One leucine on a surface loop of the growth inhibitor PemK, from Pseudomonadota, is ringed by framework and CDR2 side chains of the starting nanobody. The interface spreads from there to neighbouring loops and strands. All structures and outcomes here are computed predictions, and none has been tested by experiment.

Target sequence: MTVRGDLVTVSLQGDYGKPRPALIIQSNLLAELESVIVCPITSELRNALFRITIEPDLSNGLQALSQVMADKIATIPRAKIGKTFGRIDDERMRAVERALVLVTGIA

Starting nanobody: QVQLQESGGGLVQAGGSLRLSCAASGSVSSSYTMGWYRQAPGKQRELVAVISSGITYYADSVKGRFTISRDNAKNTVYLQMDSLRPEDTAVYYCNAAEYPYSPDPYWGQGTQVTVSS

The predicted pose of the binder on its target:
Amino acid sequence: MTVRGDLVTVSLQGDYGKPRPALIIQSNLLAELESVIVCPITSELRNALFRITIEPDLSNGLQALSQVMADKIATIPRAKIGKTFGRIDDERMRAVERALVLVTGIA
Amino acid sequence: QVQLQESGGGLVQAGGSLRLSCAASGSVSSSYTMGWYRQAPGKQRELVAVISSGITYYADSVKGRFTISRDNAKNTVYLQMDSLRPEDTAVYYCNAAEYPYSPDPYWGQGTQVTVSS
């Protein structure tokens, strides 16, 4: 069971078995769907309003300074979600939410 | 496989300076983000500084005192530590990351920095 705010690995075809980290942003009200809405996470830094920087800690389970890519919203099959390795803190989740409003153009 | 070797640690008086080096060998690509992390006894490892594609990031506790840089031709990252304080005492680890989460992260063995008052 995935929960909004979880940090998970995603198995993408063509990744040669290297999992990609992602943040679950899907509403928990949609938990019965066979798809999950996520934002990918990268260690390649950029200066942009749609990039949310997360410092690694024990709660989030990240191993390096990371950024959530709010501009790369993706829907993936639930079967492609692997390990849940941590959770984002509330402050950073609020920042992601503000960036999602920006990148989707919701007024 | 990436191998990392830290050097440059030691004992220094408060207010002094040290320069740490991390030489990477093996298949290190320019896409790897390099960084320094530190762990004091009884504490969790914490971020110090990261460099990725020329963009630098510093923990608030070291901003203005530490400078990270990278020499891509030598596959080496440096941490210049100025205005050192006793609370900077820790083992400093170099990290190379292609992804923010991996079952097999690339860490160095660490170098001890001790700052005396």

Numbering is sequential along each chain, with no antibody scheme applied. The leucine is the target's Leu65, met by the binder's Tyr37, Leu47, Val50 and Tyr57. CDR2 also lies along the target's Leu45, while CDR3 reaches from Lys18 and Pro21 to Ser43, Gln63 and Phe85. Each variant is made from, and compared with, the best design so far, called the parent. All swaps are in the binder.

## P105K

Pro105, in CDR3, rests against the target's Gln63. Our calculations indicate that P105K strongly disfavors complex formation. The lysine keeps that contact and adds a hydrogen bond to the Gln63 backbone, so the contacts do not explain the loss.

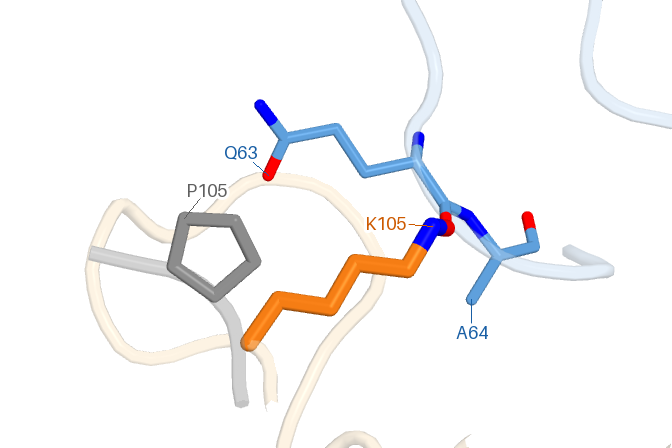
P105K beside Gln63 and Ala64, with the old side chain gray, the new one orange and target residues blue. Each close-up shows one of several predicted models, with close polar atoms joined by dashes; the text goes by what most predictions agree on, which may be fewer bonds.

## Y57N+Y101T

Tyr57, in CDR2, lies against the target's Thr53, Glu55 and Leu65 and hydrogen-bonds to Glu55. Tyr101, in CDR3, touches the target's Thr9, Gln63 and Phe85 and hydrogen-bonds to Lys83. After Y57N+Y101T, the binder is predicted to bind far more loosely, and it has no reliable placement. Both replacements are much shorter than tyrosine, but their effects cannot be separated.

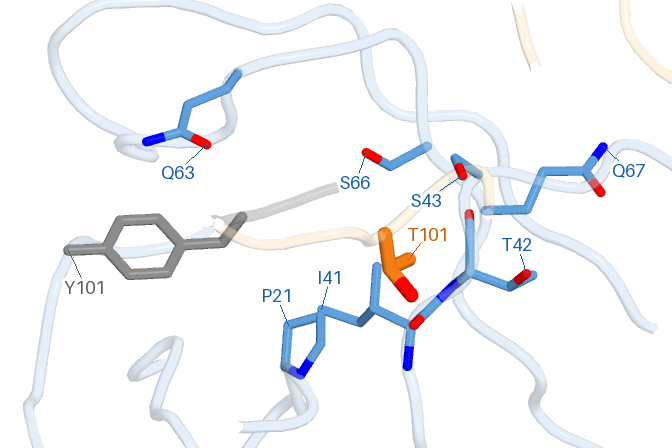
Y101T, with the variant overlaid on the parent's pose, near the target's Pro21, Ile41, Ser43 and Gln63.

## Y57F

This swap removes only the hydroxyl from Tyr57, the group that bonds to the target's Glu55. Predicted binding deteriorates sharply, and the complex has no dependable arrangement. Since phenylalanine retains the ring, the likely lesson is that hydrophobic bulk is insufficient here without a polar tip.

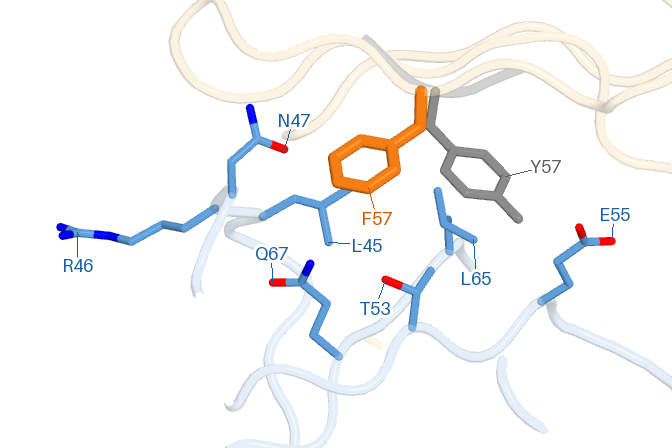
Y57F among the target's Thr53, Glu55 and Leu65.

## S52P

Ser52, in CDR2, touches the target's Leu45 and hydrogen-bonds to its backbone. The calculations indicate that S52P heavily disfavors the complex, leaving its geometry uncertain. Proline cannot donate a hydrogen bond and restricts the backbone, and either property could unseat CDR2.

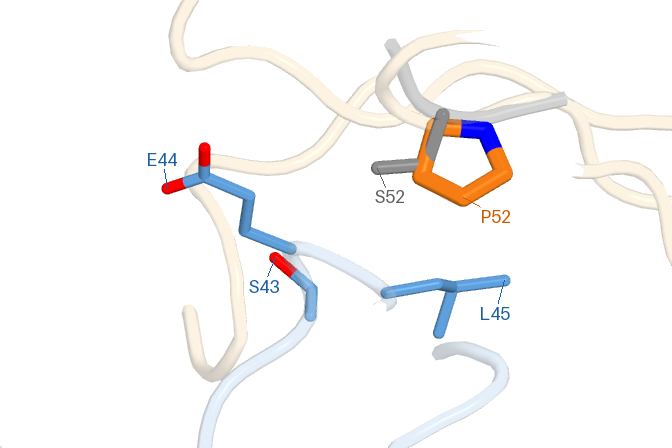
S52P, with the variant overlaid on the parent's pose, beside the target's Ser43, Glu44 and Leu45.

## Y57S+Y101D

These swaps replace the tyrosine bonded to the target's Glu55 and the one bonded to Lys83. After Y57S+Y101D, binding is expected to be much looser, with no trustworthy pose. Serine has a hydroxyl but probably lacks the reach to use it as Tyr57 does. The aspartate's share of the loss is unknown.

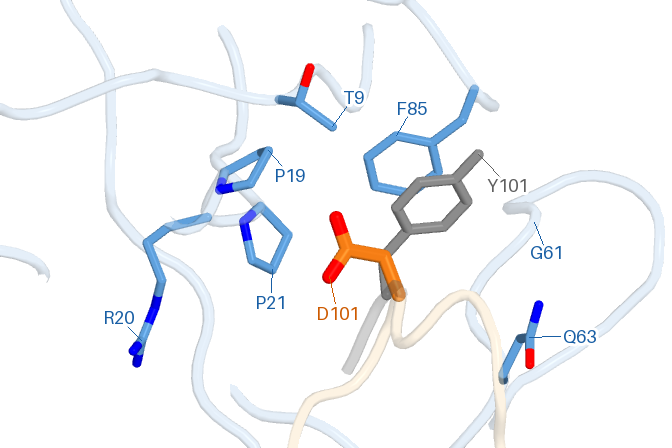
Y101D near the target's Thr9, Arg20, Pro21, Gln63 and Phe85.

## S102P

Ser102, in CDR3, hydrogen-bonds through its backbone to the target's Gln63. The takeaway for S102P is that predicted binding improves, and this variant becomes the parent.

The proline makes no persistent target contact. The binder's Tyr99 also leaves the target's Arg20, and Pro100 leaves Pro21 and Ile41. These losses do not explain a gain, but proline may steady CDR3 in a different shape. Consistent with a rearrangement, Tyr99 now meets the target's Glu44 and Tyr101 meets Pro21.

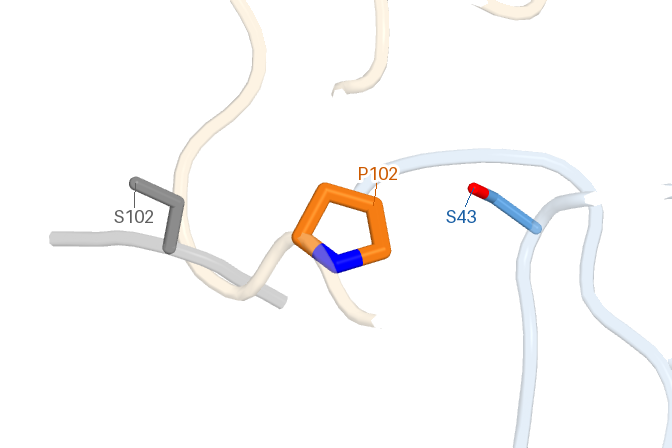
S102P, with the old binder overlaid on the new pose, near the target's Ser43.

## Y99I

Tyr99, in CDR3, leans on the target's Glu44. Our calculations indicate that Y99I is about neutral toward complex formation, so the parent stays. Isoleucine keeps the Glu44 contact, and the binder's Pro102 picks up the target's Pro21. An aromatic ring seems unnecessary at position 99.

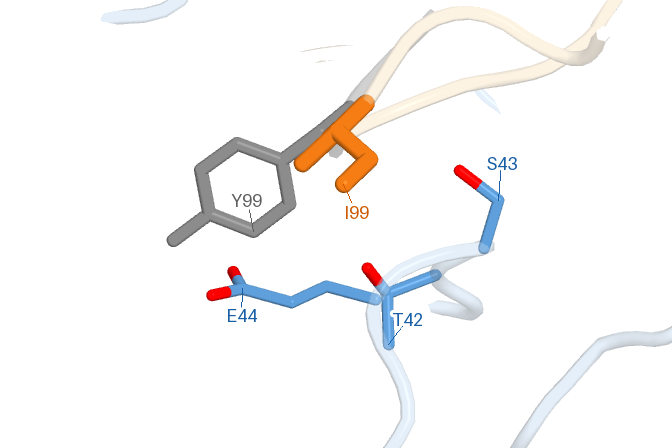
Y99I beside the target's Thr42, Ser43 and Glu44.

## S52M+Y57F

Ser52 bonds to the target's Leu45 backbone and Tyr57 to Glu55. After S52M+Y57F, the binder is predicted to bind far more weakly and finds no convincing position. Both CDR2 hydroxyls are gone. Y57F alone causes a comparable loss in the starting design, so this says little about methionine.

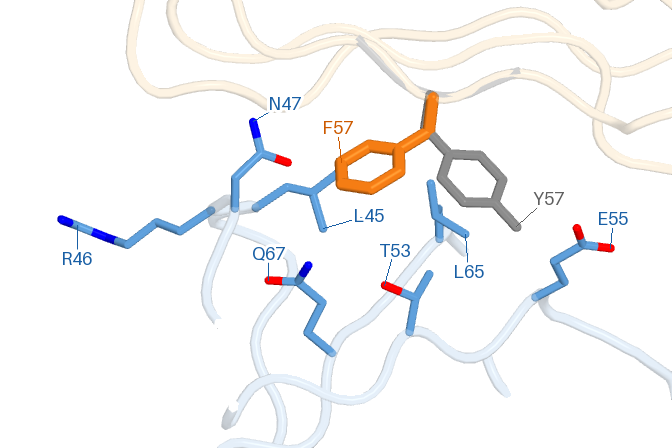
Y57F, from S52M+Y57F, near the target's Leu45, Thr53, Glu55 and Leu65.

## I55V+Y101Q

Ile55, in CDR2, covers the target's Leu45 and Arg46, while Tyr101 sits against Pro21. With I55V+Y101Q, predicted binding holds steady, and neither swap is kept. Valine retains Leu45 but loses Arg46, and glutamine only grazes the stretch from Lys18 to Pro21. The lost contacts appear to matter little in this parent.

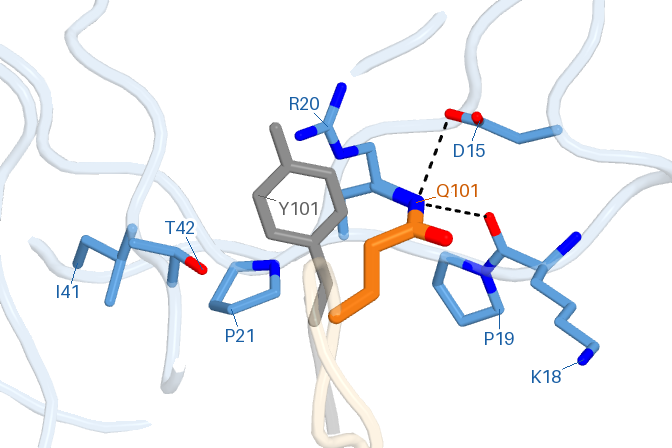
Y101Q, from I55V+Y101Q, beside the target's Lys18, Pro19, Arg20 and Pro21.

## Y57R

Tyr57 still spans the target's Thr53, Glu55 and Leu65. The calculations indicate that Y57R disfavors complex formation.

The pose shifts. Arginine keeps Leu65 and hydrogen-bonds to the target's Asn47 and Thr53, but forms no salt bridge with Glu55. The binder's Glu98 gains a backbone bond with Ser43, Tyr99 touches Lys18 and bonds to Arg20, and Tyr37 loses Pro56. A long polar side chain can apparently find partners here without reproducing tyrosine's fit.

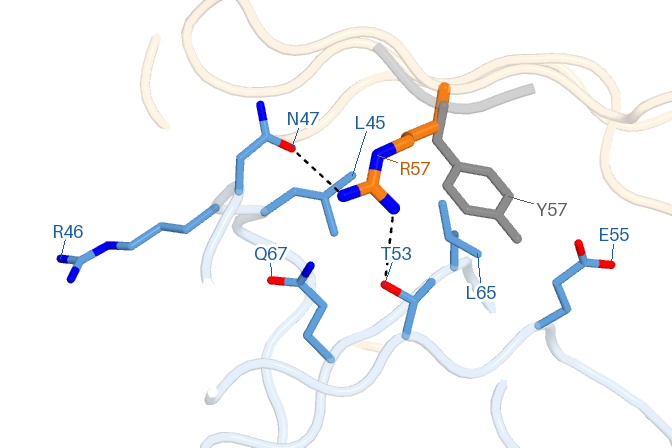
Y57R among the target's Asn47, Thr53, Glu55 and Leu65.

## P105G

P105G removes the ring that rests on the target's Gln63. The binder is expected to bind about as before, and the parent is unchanged. Glycine has no lasting target contact, and the binder's Tyr37 loses the target's Pro56. The proline ring thus looks dispensable, suggesting that the earlier penalty comes from lysine's size or charge, although the parents differ.

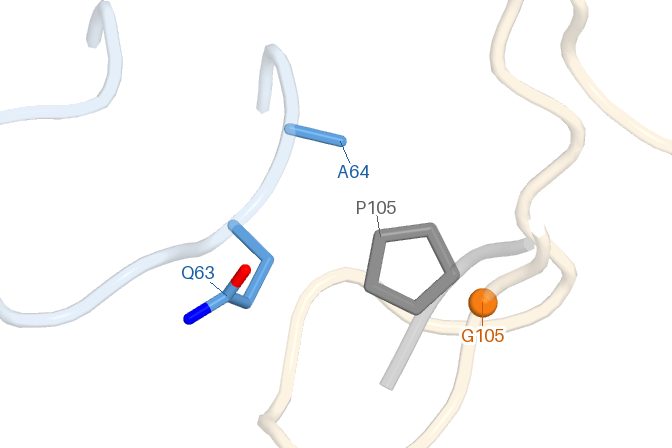
P105G beside the target's Gln63 and Ala64.

## T33S+P103L

Thr33, in CDR1, touches the target's Ser43 and hydrogen-bonds to its backbone. Pro103, in CDR3, only brushes Gln63. The takeaway for T33S+P103L is better predicted binding, and both swaps pass into the new parent.

Ser33 keeps the contact without the hydrogen bond, while Leu103 reaches the target's Pro21, Leu62 and Phe85. The binder's Tyr99 and Tyr101 engage Ser43, Pro102 meets Pro21, and Leu47 loses Glu55. Covering a hydrophobic patch with leucine is a plausible source of the gain, but neither swap is tested alone.

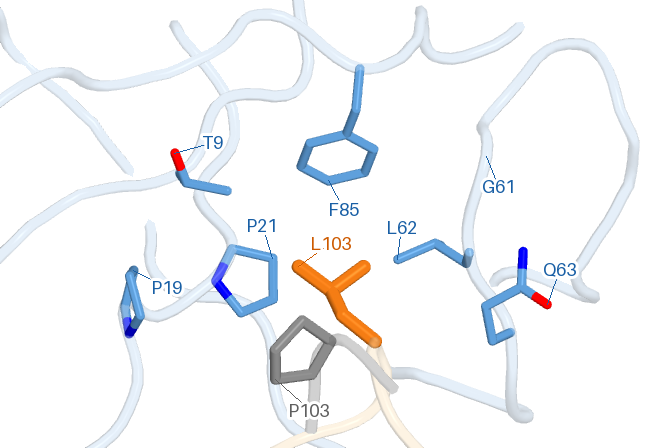
P103L, from T33S+P103L, near the target's Pro21, Leu62, Gln63 and Phe85.

## Y101V

Tyr101 now lies against the target's Lys18 and bonds through its backbone to Ser43. Our calculations indicate that Y101V is roughly neutral, so tyrosine stays. Valine makes only glancing contact with the target's Pro19, Pro21 and Ser43, and the binder's Leu103 loses Leu62. The large ring appears optional in this arrangement of CDR3.

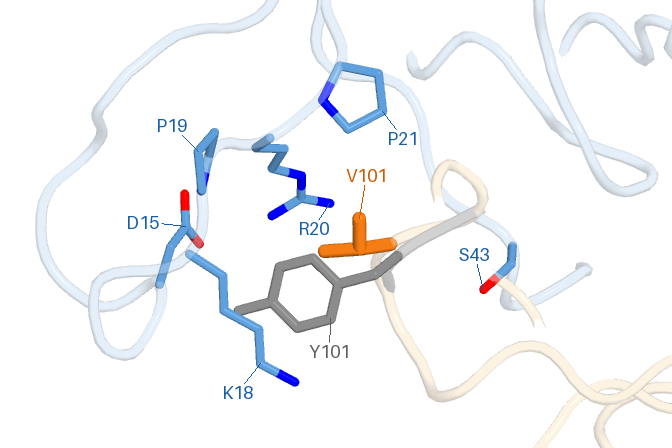
Y101V near the target's Lys18, Pro19, Pro21 and Ser43.

## Y101Q+P105T

Tyr101 contacts the target's Lys18 and Ser43, and Pro105 contacts Gln63. After Y101Q+P105T, the binder is predicted to bind more loosely. Glutamine bonds to the target's Pro19 backbone and threonine stays on Gln63, but the binder's Asn95 loses its hydrogen bond to the Gln63 backbone. That loss may contribute, though it cannot be assigned to either swap.

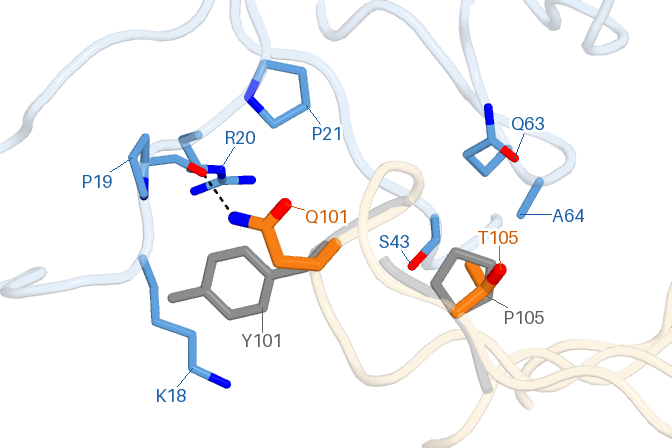
Y101Q+P105T near the target's Lys18, Pro19, Ser43 and Gln63.

## A59N

Ala59, in CDR2, lies at the fringe of the target's Glu55. For A59N, predicted binding holds steady, and the swap is not kept. Asparagine makes equally slight contact, so the position is probably too peripheral for its amide to help.

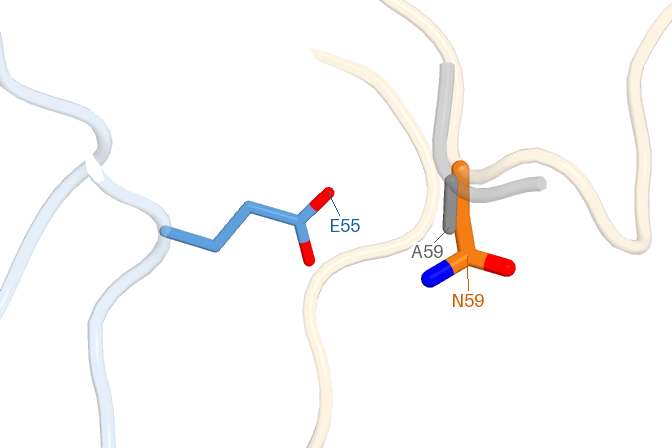
A59N beside the target's Glu55.

## P100D

Pro100, in CDR3, sits against the target's Arg20 and Thr42 and shares a backbone hydrogen bond with Ser43. The calculations indicate that P100D favors complex formation, making this the new parent.

Aspartate only skims the target's Arg20 and Pro21, without a salt bridge. Elsewhere, the binder's Ser53 bonds to the Leu45 backbone, the Ala97 backbone bonds to Ser43, and Leu47 regains Glu55. Tyr37 loses Pro56, Tyr99 loses its packing against Ser43, and Tyr101 its bond to it. Removing proline may let the loop settle better, and the nearby positive charge of Arg20 could help.

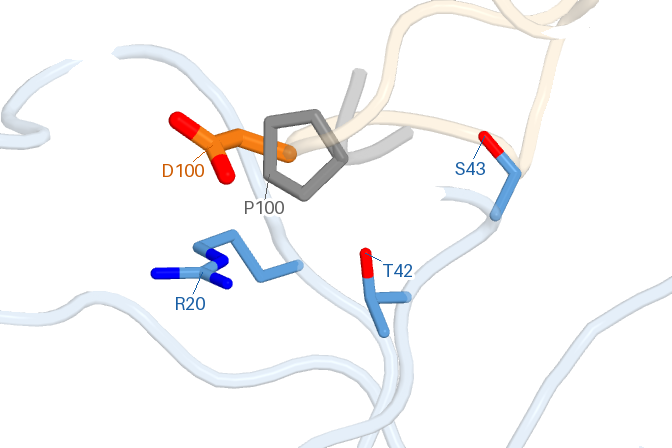
P100D near the target's Arg20, Thr42 and Ser43.

## N95F

Asn95, at the base of CDR3, hydrogen-bonds to the target's Gln63 backbone. After N95F, the binder is expected to bind more loosely, and the parent stays.

Phenylalanine makes only faint contact with the target's Ala64. The binder's Tyr37 switches its bond from the Leu65 backbone to that of Gln63, Leu47 loses Glu55, Tyr57 loses Thr53, and Pro102 gains Ser43. The ring cannot replace the amide's bond, and its bulk probably disturbs the fit around Leu65.

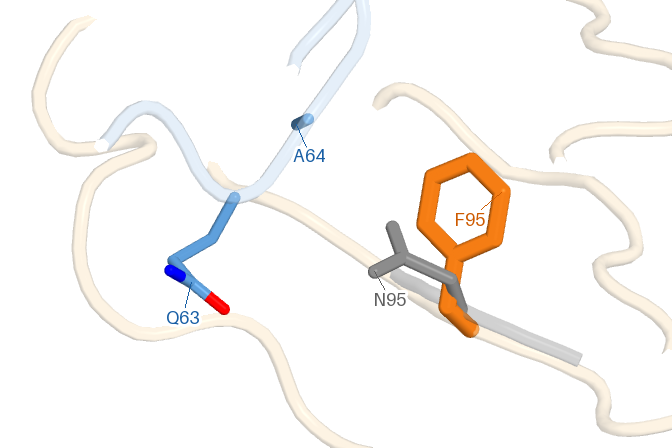
N95F beside the target's Gln63 and Ala64.

## The resulting design

The best design overall carries T33S+P100D+S102P+P103L. Its predicted binding is far better than that of the start, and its interface is modelled with confidence.

Final nanobody: QVQLQESGGGLVQAGGSLRLSCAASGSVSSSYSMGWYRQAPGKQRELVAVISSGITYYADSVKGRFTISRDNAKNTVYLQMDSLRPEDTAVYYCNAAEYDYPLDPYWGQGTQVTVSS

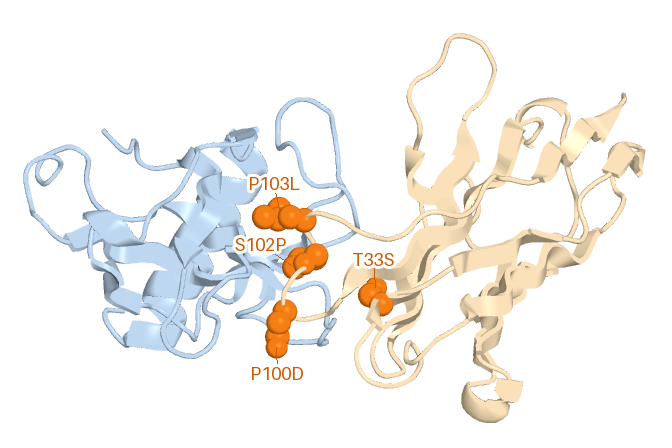
The final complex, with the target pale blue, the binder pale orange and side chains that differ from the start as orange spheres.

## What PemK wants

The predictions favor tyrosine at binder position 57, with its ring against the target's Thr53 and Leu65 and its hydroxyl bonded to Glu55. Tyr37, Leu47 and Val50 complete the surround of Leu65, though they are never varied.

They also favor small polar side chains facing the target's exposed backbone: Ser52 at Ser43 and Leu45, and Asn95 at Gln63. In the final model, the binder's backbone from Ala97 to Tyr99 bonds to Ser43, and Glu98 forms an untested salt bridge with Lys18.

In CDR3, the predictions prefer aspartate at 100 and proline at 102, probably for loop shape. Leucine at 103, introduced together with Ser33, covers the target's Pro21 and Phe85. Positions 55, 59, 99 and 101 tolerate some substitutions, even though the final Tyr101 contacts the target's Asp15, Lys18 and Arg20.

The predictions argue against replacing Tyr57, even with phenylalanine, and against proline at 52, phenylalanine at 95, lysine at 105 and the pair Y101Q+P105T.